Reshaping a nanobody against a putative quinol monooxygenase

We start with a 120-residue nanobody whose CDR3 loop lies along a strand of the target, while its framework rests against a neighbouring helical stretch. The target is a putative quinol monooxygenase from Streptomyces hygroscopicus, or possibly one domain of it. Every structure and binding effect here is computed, and none is measured.

Target sequence: MSHTYLQIIVDYQIESGAEQTVLEALAHLAADSRQEPGNLSYEFFRDVEDPLHVVVLERYTDDEAFAAHRASPHFATIATEQIIPHLTERVVRTFSSR

Starting nanobody: EVQLVESGGGLVQAGGSLRLSCAASGFTIANQEGYWYRQAPGKEREWVAAIDGDGDLEYADSVKGRFTISRDNSKNTVYLQMNSLKPEDTAVYYCNVDRRVSIYGYKNYWGQGTQVTVSS

Computed backbone of the complex, before any changes:
Amino acid sequence: MSHTYLQIIVDYQIESGAEQTVLEALAHLAADSRQEPGNLSYEFFRDVEDPLHVVVLERYTDDEAFAAHRASPHFATIATEQIIPHLTERVVRTFSSR
Amino acid sequence: EVQLVESGGGLVQAGGSLRLSCAASGFTIANQEGYWYRQAPGKEREWVAAIDGDGDLEYADSVKGRFTISRDNSKNTVYLQMNSLKPEDTAVYYCNVDRRVSIYGYKNYWGQGTQVTVSS
Repeated sequence: MSHTYLQIIVDYQIESGAEQTVLEALAHLAADSRQEPGNLSYEFFRDVEDPLHVVVLERYTDDEAFAAHRASPHFATIATEQIIPHLTERVVRTFSSR
Repeated sequence: EVQLVESGGGLVQAGGSLRLSCAASGFTIANQEGYWYRQAPGKEREWVAAIDGDGDLEYADSVKGRFTISRDNSKNTVYLQMNSLKPEDTAVYYCNVDRRVSIYGYKNYWGQGTQVTVSS
């Protein structure tokens, strides 16, 4: 069955020395995000050529689902409080599957 | 060129007040998500306060009731009003804006920081 979804691609550049902290927080954020009704997938990957670079691939049913993710308590407590302070750069790109 | 410039830091006695400013240039601050973080010597950078695009406010437990984040769209500036300051509030304070760069993207920007020192 074909369906429309929102693809999110997030690039993190991690401050040197914070790799473990960010990756552990990201594992918790991924687990919580996967429980959201509108989340279809949440995966993250470390760049083999730059171990301070992480790519996060997230899929949501629509724009409203992604807005709910950004407004969630786990986004606030994990992304805002535990991840972002350790990043030198964070870029979020959104793409519609259609 | 996008820039965030913090100001308003300085030396203050415990119990005193300071207002920090984060002036944005290269984009408009209206409807963007604004944050304050701080880093004390020998400590990790920690979140302090947030204001979202709708104007909803959030605070870390350690500053709740003492600090107020706000946004003045006419001055393109995010503020942090810090009251009842304690020596534990001594840190470099950083502004961060999660800017919507297109209908399809966001990017976080950091300022350079402003030093706040609270003496007993």

Numbering runs sequentially along each chain, with no antibody scheme. The binder's Y104, Y106 and N108 pair backbone to backbone with the target's T94, V92 and R90. Binder E33, D98 and K107 form salt bridges, and binder Y35, Y37, E44, R45, W47 and W110 cover the target from T80 to L87.

1. Our first variant is D98F, which removes an aspartate that forms salt bridges with the target's R70 and R90. Predicted affinity is far lower, and the model cannot place the binder reliably. In this setting the charge pairing may be needed to anchor the loop. The starting design remains the running best.

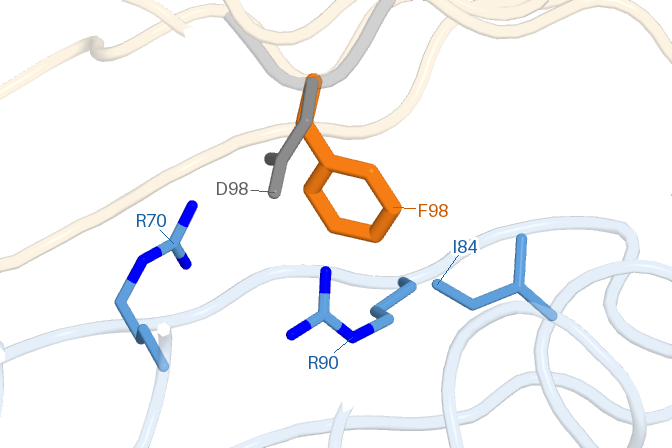
D98F superimposed on the earlier pose near target R70, I84 and R90, with the old side chain gray, the new one orange and target residues blue. Only one of the repeated predictions is pictured each time, with dashes for its possible hydrogen bonds; the discussion ignores those that don't recur across predictions.

2. Next is N108E. The asparagine lies against target R90 and hydrogen-bonds to it, besides pairing with its backbone. The variant comes out far behind in the prediction, with no dependable placement, and is dropped. Glutamate might seem a natural partner for arginine, but here it would probably sit near the target's greasy I84 and L87 and its acidic E89.

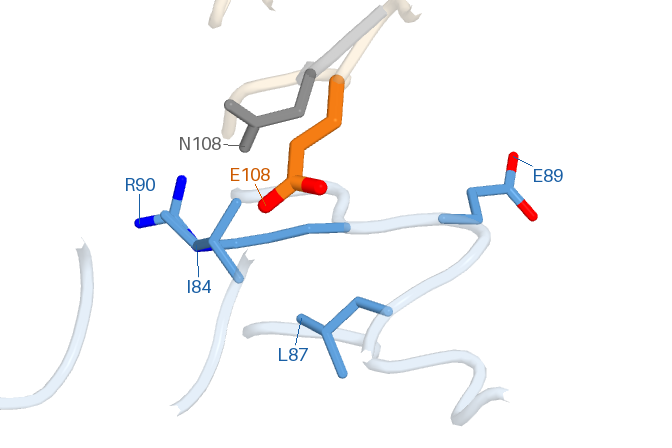
N108E superimposed on the earlier pose, with target I84, L87, E89 and R90.

3. Now we take Y104S, Y106A and N108M together. Their backbones pair with target T94, V92 and R90, and Y106 also leans on R70 and V92. The modelled interaction gets much stronger, making this the running best. The backbone pairing survives, S104 touches T94, A106 gives up the tyrosine's side-chain contacts, and M108 lies against target L87, E89 and R90. Better nonpolar contact at 108 or less crowding at 106 could be responsible, but this variant cannot separate the swaps.

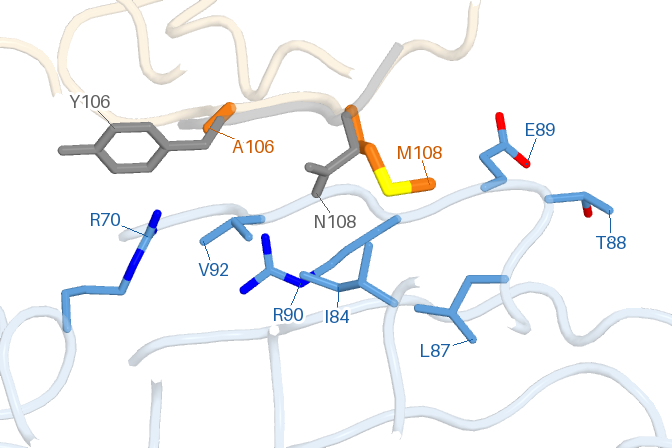
N108M and Y106A, with target R70, L87, E89, R90 and V92 among the residues drawn.

4. M108F puts a ring in place of the methionine that touches target L87, E89 and R90. This is expected to be a much weaker binder, so methionine stays. Phenylalanine keeps those neighbours and adds I84 and T88, so the contacts alone do not explain the loss. Perhaps a rigid ring fits less comfortably than a flexible chain.

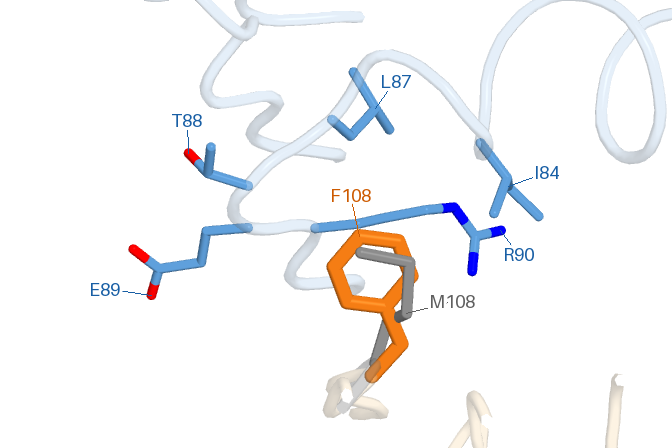
M108F beside target I84, L87, T88, E89 and R90.

5. M108K exchanges that same methionine, against target L87, E89 and R90, for lysine. Predicted affinity falls sharply, the binding position becomes uncertain, and we keep M108. Lysine is also long and flexible, but probably brings its charge too close to R90 and the nonpolar patch. Neither charge has suited this position.

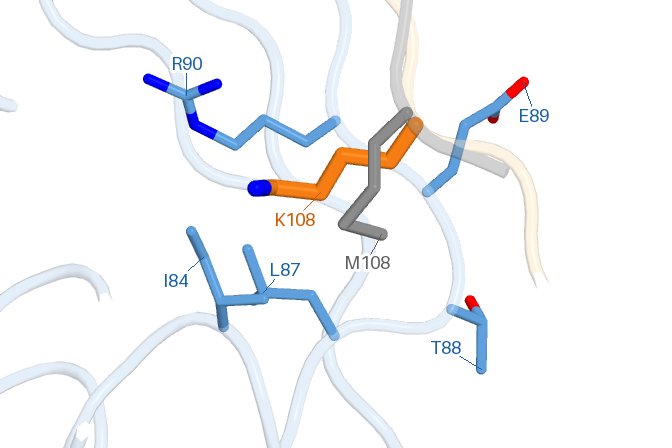
M108K superimposed on the earlier pose, with target I84, L87, E89 and R90.

6. In CDR1, E33D shortens the glutamate that forms a salt bridge with target R70. Predicted affinity is about the same, and the running best keeps E33. The aspartate makes no lasting target contact, binder D98 also loses its bridge to R70, and binder S104 gains a hydrogen bond with T94. The bridges to R70 appear dispensable in this design.

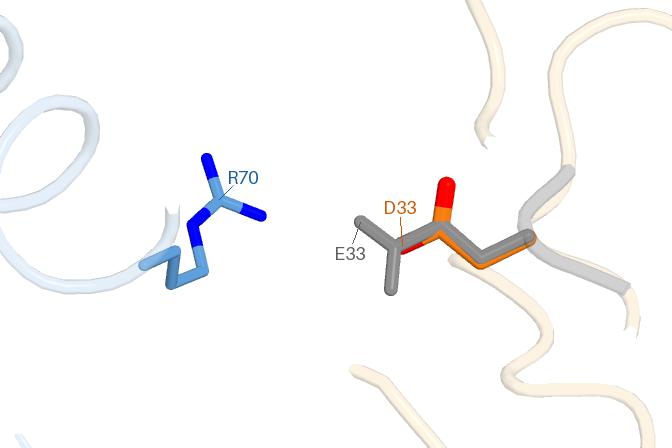
E33D near target R70.

7. This variant combines D98R, A106M and M108V. D98 pairs with target R70 and R90, A106 bonds to the backbone of V92, and M108 touches L87, E89 and R90. The combination is expected to reduce affinity greatly, yields no trustworthy complex, and is set aside. An arginine facing the target's arginines is a plausible cause, though either other swap could contribute.

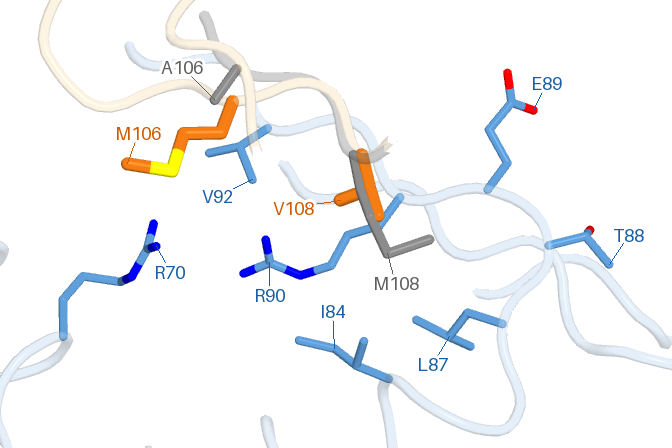
M108V and A106M superimposed on the earlier pose, with target R70, L87, R90 and V92 among the residues drawn.

8. S104Y restores tyrosine where serine touches target T94 and pairs with its backbone. The modelled interaction hardly changes, so serine stays. Tyrosine keeps the backbone bond, while binder K107 loses its salt bridge to target E89. Position 104 seems to work mainly through its backbone, which suggests that the gain in variant 3 came from 106, 108 or both.

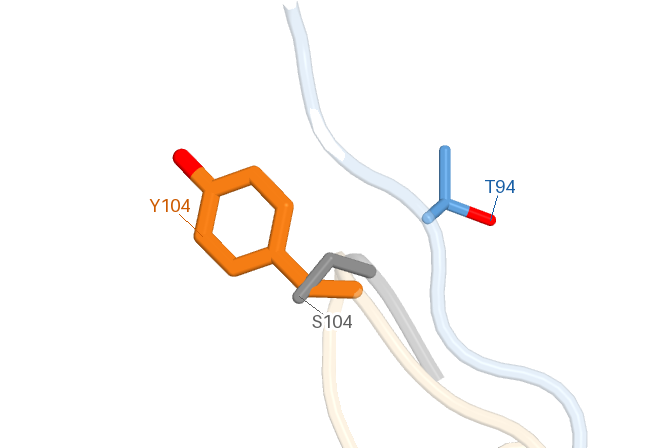
S104Y beside target T94.

9. We return to D98F, again removing salt bridges to target R70 and R90, now alongside S104, A106 and M108. It comes out ahead in the prediction and becomes the running best. F98 rests on target R90 and V92, although binder S104 loses its side contact with T94 and binder K107 its bridge to E89. An aromatic ring can lie well against both arginine and valine. Why the reversal from variant 1? Possibly trimming Y106, which also touched V92, made room, or M108 steadies the loop.

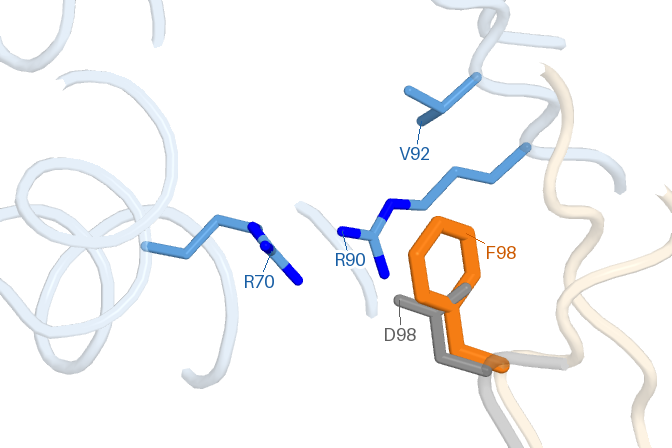
D98F with target R70, R90 and V92.

10. F98R replaces the ring on target R90 and V92 with arginine. The modelled interaction gets much weaker, and F98 is retained. Binder S104 regains contact with T94, but R98 sits close to the target's R70 and R90. Repulsion between positive charges, on top of the lost ring, is the likely reason.

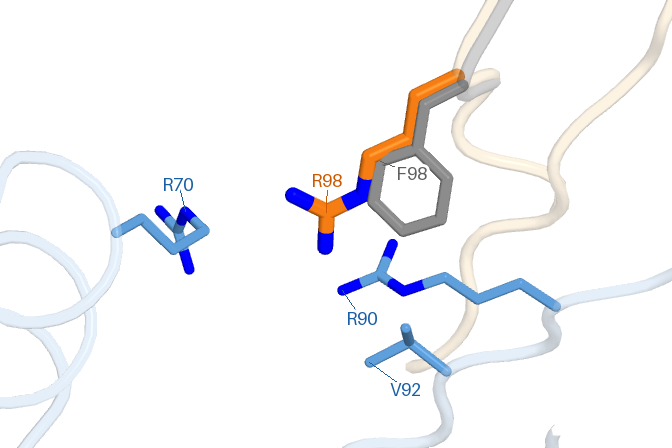
F98R with target R70, R90 and V92.

11. In CDR2, G53S changes a glycine that has no consistent contact with the target. The prediction comes out roughly level, and we keep glycine. Serine makes no lasting contact either, presumably because the position is too far away.

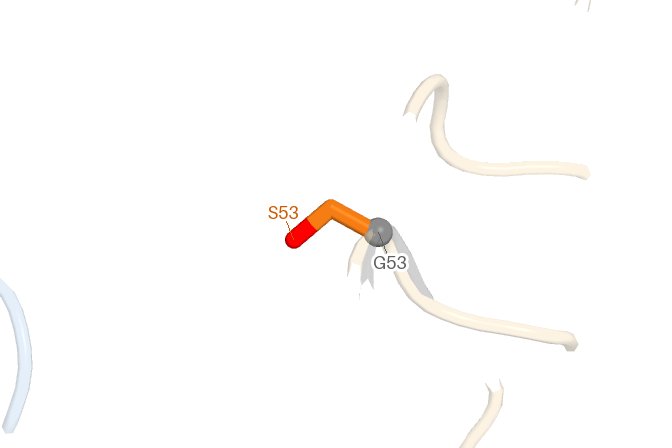
G53S, with no target residue close enough to be drawn.

12. Here F98R, S104L and M108K come together. F98 touches target R90 and V92, S104 pairs with T94, and M108 touches L87, E89 and R90. Predicted affinity is far lower, with no settled binding position, and the running best stands. F98R and M108K each hurt alone, so positive charge near R90 probably suffices to explain this, and we learn little about leucine at 104.

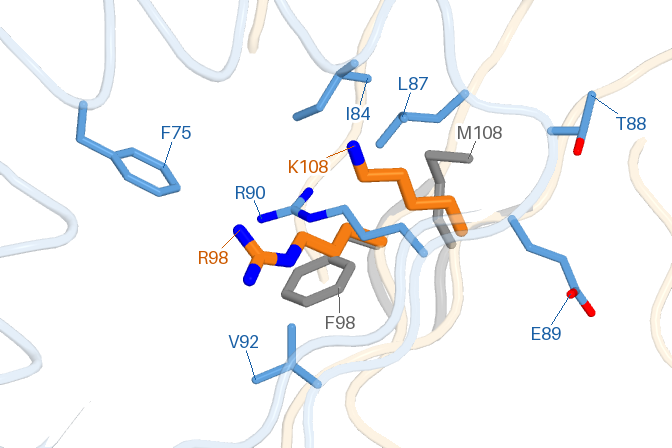
M108K and F98R superimposed on the earlier pose, with target I84, L87, R90 and V92 among the residues drawn.

13. A106E changes an alanine whose only contact is its backbone bond to target V92. Expected affinity is essentially unchanged, so alanine stays. Glutamate keeps that bond and adds a salt bridge with target R70. The bridge may only repay the cost of drawing the charges out of water, in keeping with the indifference to losing R70 bridges in variant 6.

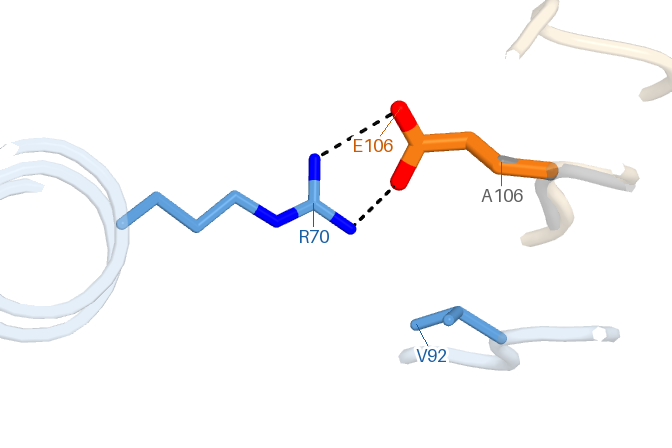
A106E with target R70 and V92.

14. Now consider N96F, S104W and K107Q. N96 grazes target I84, S104 pairs with T94, and K107 lies against V91. The variant is expected to be a far weaker binder, cannot be positioned with confidence, and is dropped. The new rings may crowd the interface, or losing the lysine may matter, but we cannot single out one swap.

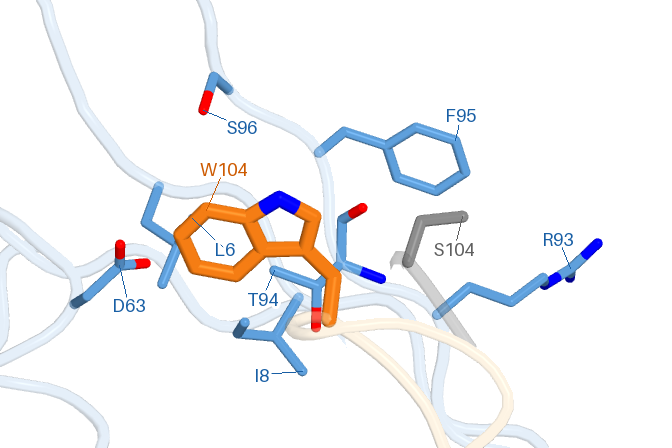
S104W superimposed on the earlier pose, with target R93, T94, F95 and S96 among the residues drawn.

15. F98T puts a small polar residue where the ring covers target R90 and V92. It falls behind in the prediction, and phenylalanine stays. Threonine only brushes R90, binder R100 now lies near the like-charged target R70, and binder S104 touches T94 again. Threonine probably offers neither the ring's surface nor aspartate's charge pairing.

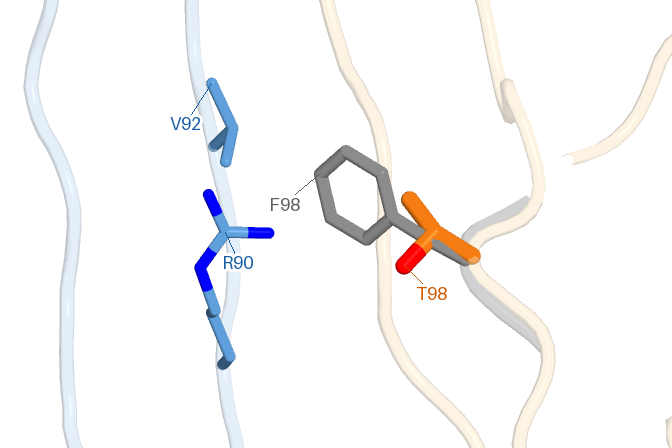
F98T with target R90 and V92.

16. G105V adds a side chain to a glycine in light contact with target V92 and R93. This swap is expected to enhance affinity, and it joins the running best. Valine only skims V91, V92 and R93, so contacts explain little. Since valine favors an extended backbone, it may stiffen the loop in the shape needed for strand pairing.

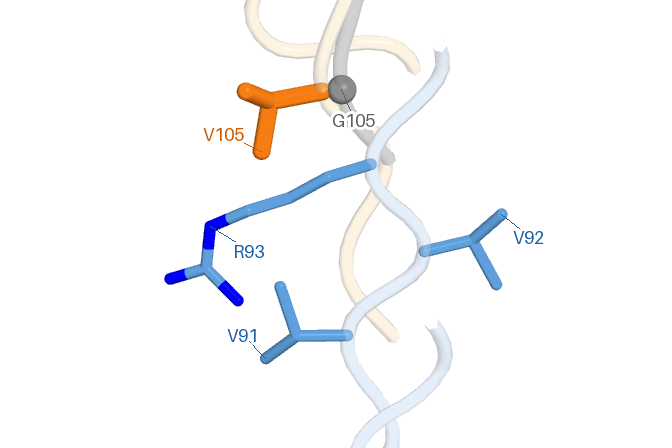
G105V with target V91, V92 and R93.

17. This variant carries F98W, S104A and M108L. In the running best, F98 touches target R70, R90 and V92, S104 pairs with T94, and M108 touches L87, E89 and R90. Predicted affinity is much lower, and the swaps are not kept. The backbone bonds persist, but W98 lacks the R70 contact, and L108 trades L87 and E89 for I84. A poorer fit at 98 or 108 is plausible, though no swap is isolated.

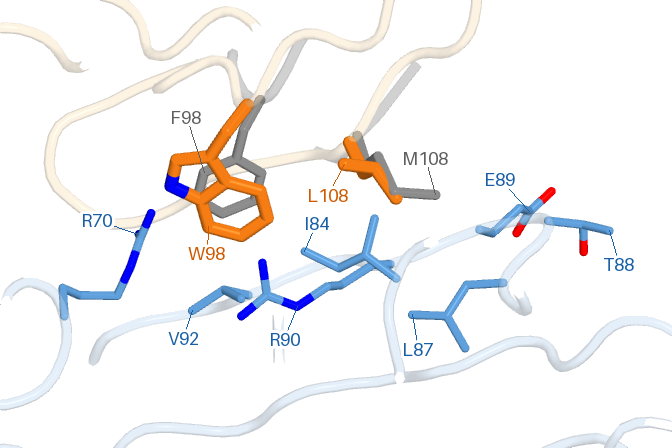
M108L and F98W, with target R70, I84, L87, R90 and V92 among the residues drawn.

The overall best is variant 16, carrying D98F, Y104S, G105V, Y106A and N108M. It is predicted to bind far more strongly than the starting design, and its modelled interface is confident.

Final nanobody: EVQLVESGGGLVQAGGSLRLSCAASGFTIANQEGYWYRQAPGKEREWVAAIDGDGDLEYADSVKGRFTISRDNSKNTVYLQMNSLKPEDTAVYYCNVFRRVSISVAKMYWGQGTQVTVSS

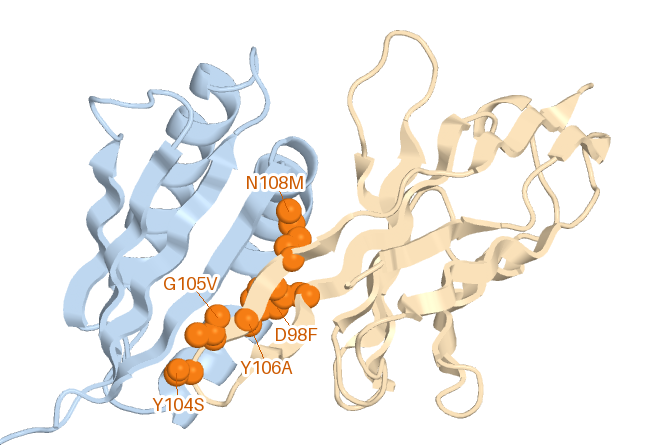
The final complex, with the target pale blue, the binder pale orange and the side chains that differ from the start as orange spheres.

So what does this target want? The predictions favor a CDR3 whose backbone at 104, 106 and 108 pairs with target T94, V92 and R90. Binder Y35, Y37, W47 and W110 cover target T80, E81, I84 and P85 in both the starting and final models, though no variant tests them.

Among the side chains tried, the predictions favor flexible, nonpolar methionine at binder 108, valine at 105, and phenylalanine at 98 against target R70, R90 and V92, that last choice paying off only once the loop is reshaped. Position 104 accepts serine or tyrosine, and 106 alanine or glutamate, while gaining or losing a salt bridge to R70 makes little difference. The choices to avoid, by these predictions, are arginine or threonine at 98, and either charge or a phenylalanine ring at 108.